# A nanobody against the helical face of an Mrr-like domain

The surface covered by this nanobody was mostly helical and hydrophobic, with methionines, leucines and aromatic rings among a few charged side chains. It belonged to the restriction system protein Mrr-like N-terminal domain-containing protein of Paenibacillus thiaminolyticus.

The target: MGSMLKLPSNEVTAGMLVMMLYFLKNGLPSKDAYQKLADRLGLSAAQRNARMHRDQRLHWENRVQQAVRLLRDLGYLQPYVPGKNRGYWELSDEARALFDRIASVTA

The starting nanobody: QLQLVESGGGLVQAGGSMRLSCAASGSLSSYINGWHRQAPGKQRELVAAILKNASAYDDSVKGRFTISRDNTKNTVYLQMNSLKVEDTAVYYCARSRILLFRSLYWGQGTQVTVSS

Predicted complex (target, then binder):
Amino acid sequence: MGSMLKLPSNEVTAGMLVMMLYFLKNGLPSKDAYQKLADRLGLSAAQRNARMHRDQRLHWENRVQQAVRLLRDLGYLQPYVPGKNRGYWELSDEARALFDRIASVTA
Amino acid sequence: QLQLVESGGGLVQAGGSMRLSCAASGSLSSYINGWHRQAPGKQRELVAAILKNASAYDDSVKGRFTISRDNTKNTVYLQMNSLKVEDTAVYYCARSRILLFRSLYWGQGTQVTVSS
């Protein structure tokens, strides 16, 4: 039996989101992020459309929300600001500085 | 201790293609692998990254470069097509933990020179 309901782990999903956000000039609307992450991680139609029990939320969207929570706990995303960034994900200034620091190794 | 060794660089005409390889002395699975480049007088920049089978690219190379990984050979590749003079740089491969960039490892680099 294929693992049609086996989704990428929270860590892999979080890693891909960080990779995507690092290369963007701007953040990413959450609606767009679900699809873009699914595309990048090669999810099948079954994986994208499987729903959680009775509450009708997609399993995939729940997994992405868990990854976002992980990134926020680490301080890697801009904090939520009511009225400004609802449904919008962007790397924190601290995370960008950390990832850019990688490029400072010159010999 | 993990070692990363880049190879495949050299001189190429603009418009040409080149494939870089990064051989690792240990496992690359479960990590982010990246290719960075450093042009003369510039800071090193990340141009491509891969996690599992998913990849991401800087806009300057998107559509021209492809990162891939063979976990059975512990090797990461960068296929570079439609090369431009501005792609001239030393290219380094890197491995890092997804959420702890303090565990970053680098190779020695391989020179890519694109002539007009």

Numbering ran sequentially along each chain, with no antibody scheme. All structures and binding changes came from computation, not laboratory measurement.

At the start, the binder's CDR2 loop lay against target Val12, Gly15, Met19 and Phe23, while CDR3 reached target Glu11, Leu70, Tyr76 and Phe99. A script chose the replacements, building each variant on the best design so far, the working design.

## CDR2 and the helix bearing target Met19

For Ser55Asn + Asp58Ile, computed binding was far weaker. Binder Ser55 had made a backbone hydrogen bond with target Arg40, and binder Asp58 had rested against target Phe23. The variant could not be placed reliably on the target, so the cause remained unclear.

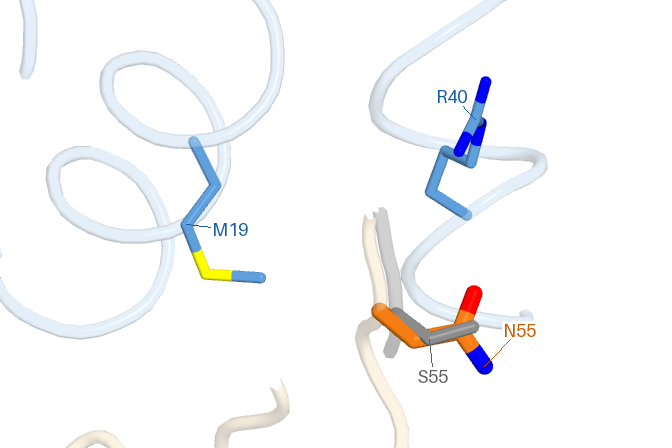
Ser55Asn laid onto the earlier pose near target Met19 and Arg40, with the old side chain gray, the new one orange and target residues blue. Only one of the repeated predictions is pictured each time, with dashes for its possible hydrogen bonds; some don't hold up in repeat predictions, and the text doesn't count them.

After Lys52Asp + Ser55Gly, predicted affinity was higher, and this became the working design. Both positions actually loosened their contacts: Asp52 only grazed target Val12, and Gly55 lost the hydrogen bond with target Arg40. But binder Leu51 gained target Met16, and binder Leu99 gained target Ala14. Perhaps the smaller side chains let hydrophobic groups elsewhere settle closer.

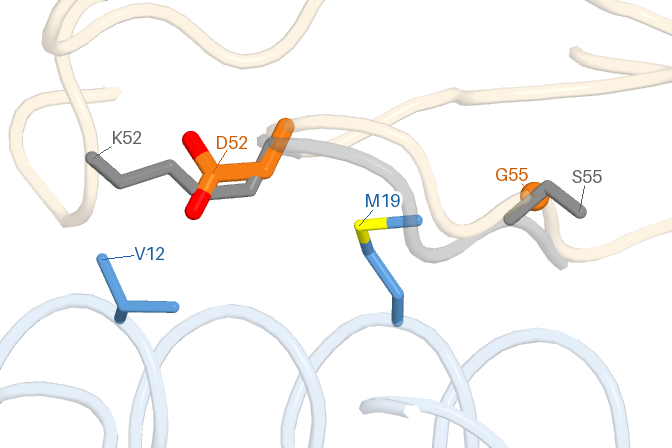
Lys52Asp + Ser55Gly with target Val12 and Met19.

For the binder carrying Tyr57Trp + Asp58Glu, modelled association was strongly disfavored relative to the working design. Binder Tyr57 had skimmed target Phe23, while Asp58 lay against that ring and now formed a salt bridge with target Lys25. No dependable pose emerged. Glutamate kept the charge, so its extra length or the larger ring next door may have been the difficulty.

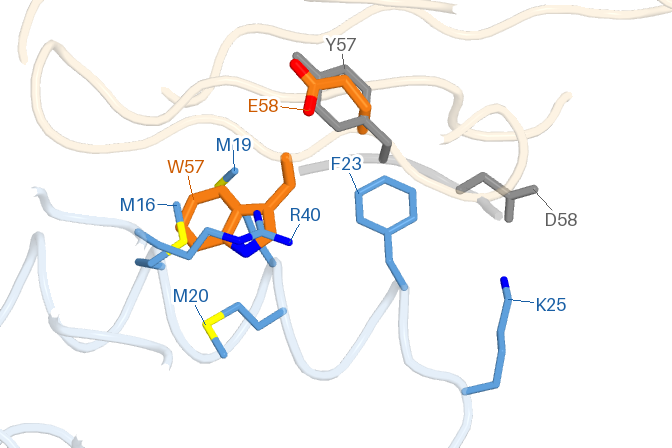
Tyr57Trp + Asp58Glu laid onto the earlier pose near target Phe23 and Lys25.

Predicted engagement by the Ala54Ile + Asp58Ile variant waned sharply. Binder Ala54 had lightly touched target Met16, Met19 and Arg40. Isoleucine added bulk there, and at 58 it removed the charge paired with target Lys25. With the complex unresolved, either could have been responsible.

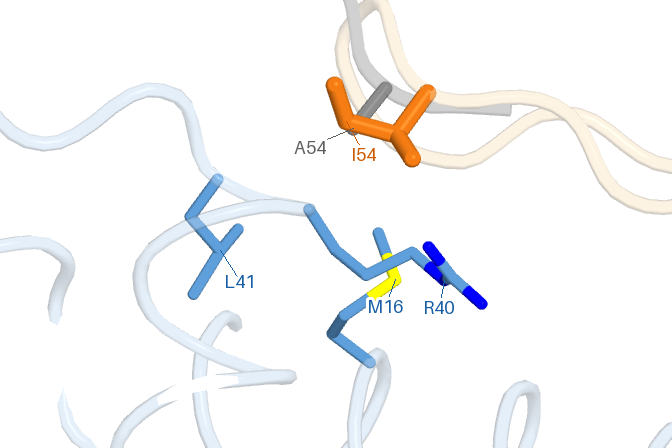
Ala54Ile with target Met16, Arg40 and Leu41.

With Leu51Phe + Asp52Asn + Gly55Ala + Asp58Asn, the direction of predicted binding was steeply downward. Binder Leu51 had nestled among target Val12, Gly15, Met16 and Met19, where a rigid ring may have fitted poorly. Yet two negative charges and a flexible glycine also went, and no trustworthy structure distinguished these effects.

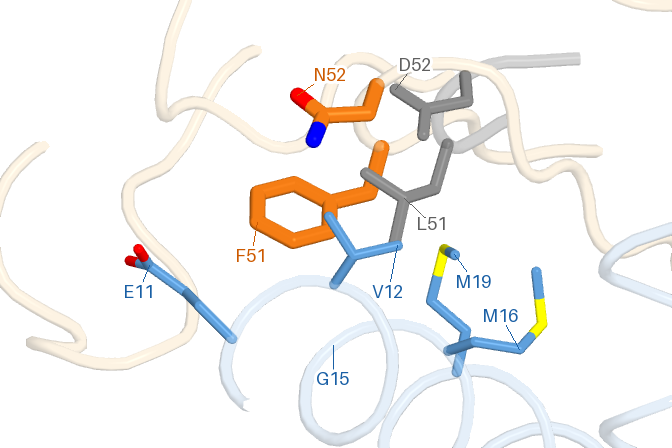
Leu51Phe + Asp52Asn with target Val12, Gly15, Met16 and Met19.

Modelled binding by the Tyr57Phe + Asp58Gly variant trailed far behind the working design's. Its placement was uncertain, but binder position 57 lost only a hydroxyl, whereas 58 lost the whole side chain that had met target Phe23 and Lys25. Suspicion again fell on losing Asp58, though it had not been replaced alone.

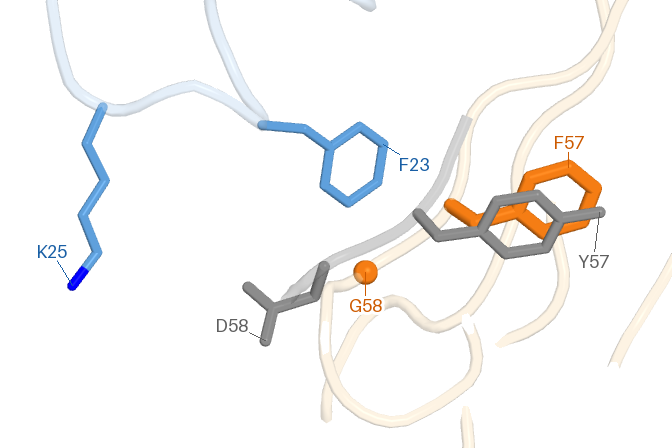
Tyr57Phe + Asp58Gly with target Phe23 and Lys25.

The computation for Leu51Tyr + Gly55Leu gave much weaker binding, without a settled pose. A glycine such as target Gly15 leaves a shallow hollow on a helix, and binder Leu51 had covered it. Tyrosine may have been too large there, or leucine at binder position 55 too crowded beside target Arg40.

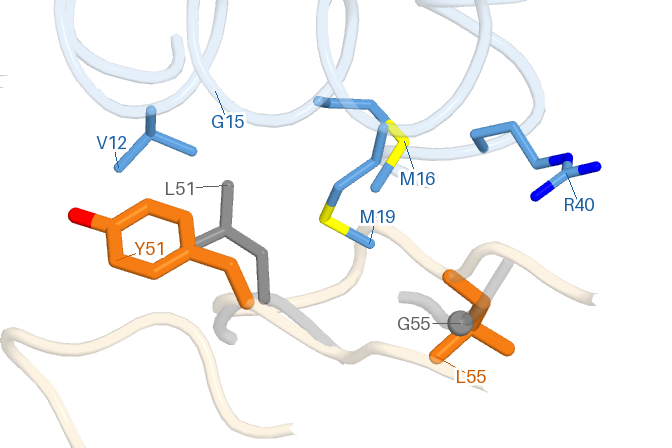
Leu51Tyr + Gly55Leu laid onto the earlier pose near target Gly15, Met19 and Arg40.

## CDR3 and the patch around target Tyr76

After Phe101Leu + Arg102Gly, expected affinity was about the same, and the working design stayed. At binder position 101, leucine kept target Tyr76 and Phe99, traded Val18 for Leu98 and added a backbone hydrogen bond with Tyr76. Binder Gly102 largely gave up the arginine's contact with target Leu98, and binder Leu99 lost target Ala14. Gains and losses apparently balanced.

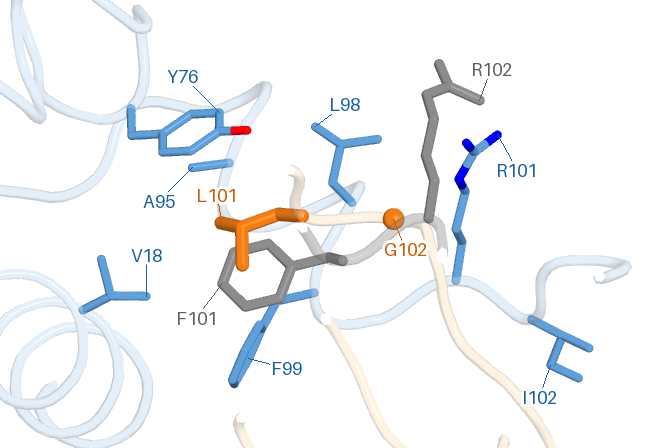
Phe101Leu + Arg102Gly with target Val18, Tyr76, Leu98 and Phe99.

With Ile32Phe + Gly55Tyr + Leu99Val, association was predicted to be heavily disfavored. Binder Ile32, in CDR1, had touched target Met19. Binder Leu99 had reached target Ala14, Leu70, Leu74 and Tyr76. Valine may have fallen short of that hydrophobic patch, or the new rings may have crowded the interface; no reliable complex settled the matter.

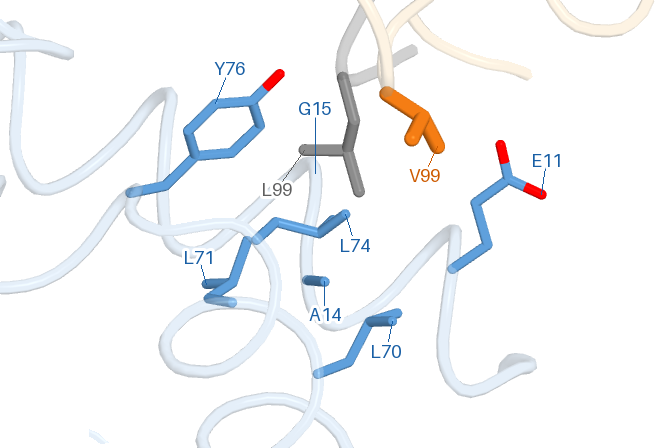
Leu99Val with target Ala14, Leu70, Leu74 and Tyr76.

Computed engagement by the Tyr57Arg + Leu99Thr + Phe101Tyr + Leu104Ile variant fell greatly, and the pose shifted. Binder Tyr101 still met target Tyr76 and Phe99, but the shorter, polar Thr99 only brushed target Glu11 and Leu74. Binder position 104 lost target Ile102, and binder Leu51 lost target Met16 and Met19. Poorer packing in both loops probably outweighed the contacts gained elsewhere.

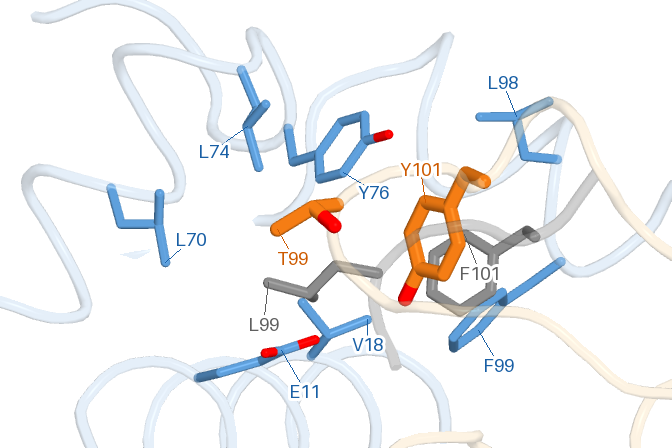
Leu99Thr + Phe101Tyr with target Leu70, Leu74, Tyr76 and Phe99.

For Ala49Thr + Ile98Val + Leu99Trp + Arg102Lys, predicted binding moved sharply downward, leaving no convincing pose. Tryptophan may have overfilled the site of binder Leu99, while threonine put a hydroxyl where binder Ala49 had met target Met19. Neither could be separated from the milder replacements facing target Glu11 and Leu98.

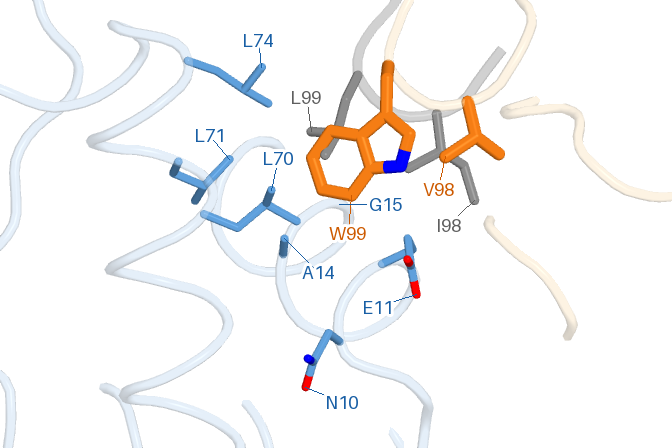
Ile98Val + Leu99Trp with target Glu11, Leu70 and Leu74.

## Both loops, from target Arg40 to Phe99

Predicted binding by the Leu51Ile + Ala54Gly + Leu104Thr variant surpassed the working design's, and all three replacements were carried forward. Binder Ile51 kept target Val12, Gly15 and Met16 but lost Met19. Binder Gly54 made only glancing contacts, and binder Thr104 still leaned on target Ile102. The contacts did not explain the gain.

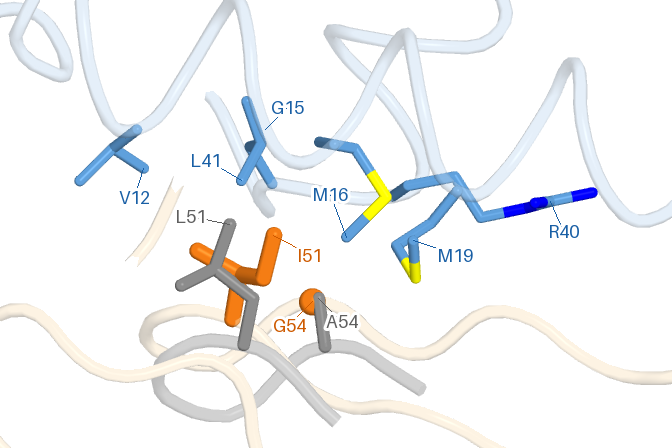
Leu51Ile + Ala54Gly with target Val12, Gly15, Met16 and Arg40.

For Gly55Thr + Phe101Leu, computed binding was tighter, and both were kept. Binder Thr55 restored the backbone hydrogen bond with target Arg40, and binder Leu101 sat against target Tyr76, Leu98 and Phe99. Binder Ile51 regained target Met19, although binder Leu99 lost target Ala14 and Tyr76. The earlier neutral result with Phe101Leu hinted that threonine mattered, but the accompanying replacement and background had differed.

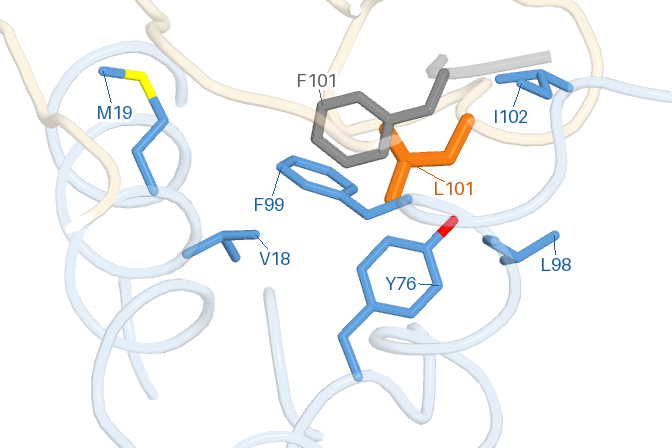
Phe101Leu with target Tyr76, Leu98 and Phe99.

## CDR3 beside target Glu11

After Ile50Trp + Ile51Val + Arg97Tyr + Ile98Trp, predicted affinity was far lower. Binder Arg97 had formed a salt bridge with target Glu11, which neutral tyrosine could not reproduce. Binder Ile98 had fitted among target Glu11, Val18, Leu71 and Tyr76. Lost charge and two bulky tryptophans were plausible causes, though the new arrangement was too uncertain to inspect.

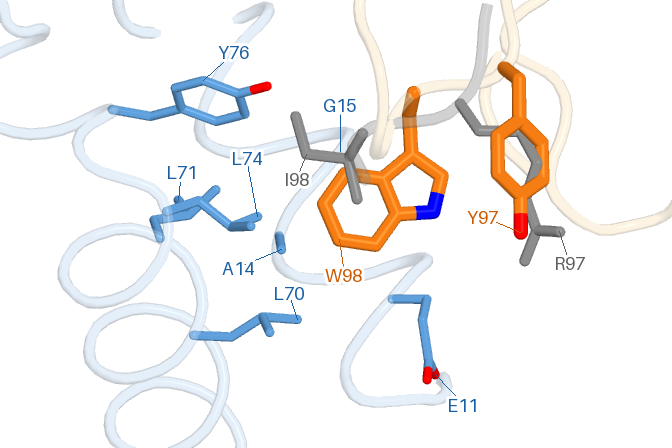
Arg97Tyr + Ile98Trp with target Glu11, Leu71 and Tyr76.

For the binder carrying Ser29Asp + Asn33Met + Ile98Val + Arg102Ala, modelled association was favored, making it the working design. Binder Val98 lay against target Glu11, Ala14 and Gly15, and the backbone hydrogen bond with target Tyr76 passed from binder position 98 to Leu101. Removing binder Arg102 cost a salt bridge with target Glu94 but may have eased repulsion from target Arg101. Binder positions 29 and 33 had no stable target contact before or after, though indirect effects remained possible.

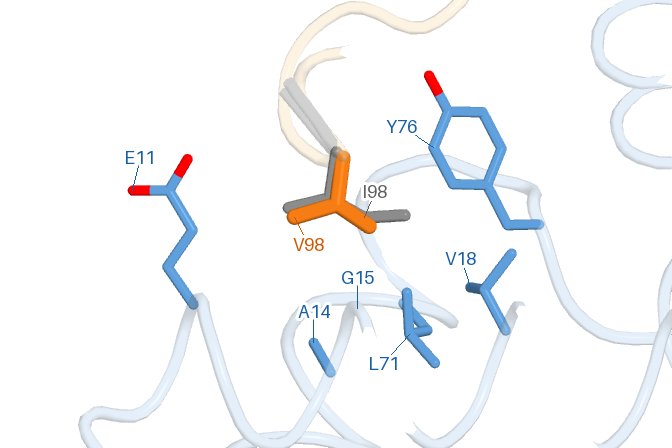
Ile98Val with target Glu11, Ala14, Gly15 and Tyr76.

## CDR2 between target Phe23 and Arg40

Predicted engagement by the Asp52Glu + Ala56Lys variant weakened greatly. Binder Glu52 retained target Val12, and binder Lys56 added target Met16 and Met20 to alanine's contacts with Met19 and Phe23. However, this put a positive charge on a hydrophobic surface near target Arg40, and the backbone hydrogen bonds of binder Thr55 and Leu101 disappeared. Those costs probably exceeded the value of the extra contact.

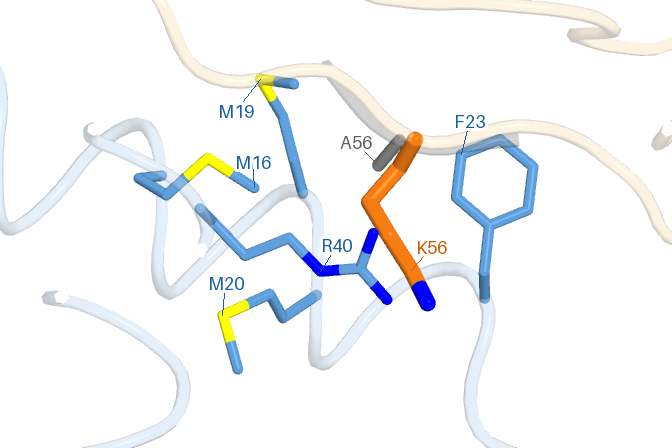
Ala56Lys with target Met16, Met19, Met20, Phe23 and Arg40.

## The whole interface

The best design came from the Ser29Asp + Asn33Met + Ile98Val + Arg102Ala variant, which had inherited Leu51Ile + Lys52Asp + Ala54Gly + Ser55Thr + Phe101Leu + Leu104Thr relative to the start. Its predicted binding was far better than the starting nanobody's, with a confidently modelled interface.

Its sequence: QLQLVESGGGLVQAGGSMRLSCAASGSLDSYIMGWHRQAPGKQRELVAAIIDNGTAYDDSVKGRFTISRDNTKNTVYLQMNSLKVEDTAVYYCARSRVLLLASTYWGQGTQVTVSS

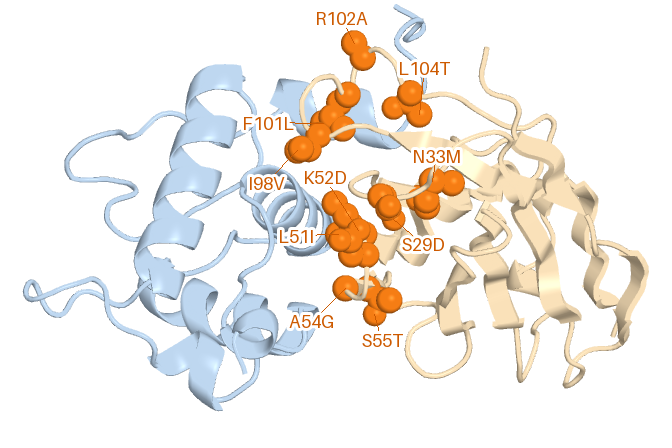
The final complex, with the target pale blue, the binder pale orange and side chains differing from the start as orange spheres.

So what did this target want? Replacements always came in groups, so each preference was an inference. Along the helix from target Val12 to Phe23, the predictions favored modest aliphatic side chains on the binder: Ile32, Ala49, Ala56, and leucine or isoleucine at 51. In CDR3 they favored Val98, Leu99 near target Leu70, and Leu101 against target Tyr76 and Leu98. The binder's framework residues Leu46 and Trp106 extended the hydrophobic contact.

Among the binder's polar residues, the favored design had Arg97 opposite target Glu11, Thr55 beside target Arg40, and Asp58 against target Phe23. Every variant replacing binder Asp58 or Leu99 was predicted to bind far worse. The predictions therefore favored keeping those two, and avoiding aromatic rings at binder position 51, large side chains at 55, and a positive charge at 56.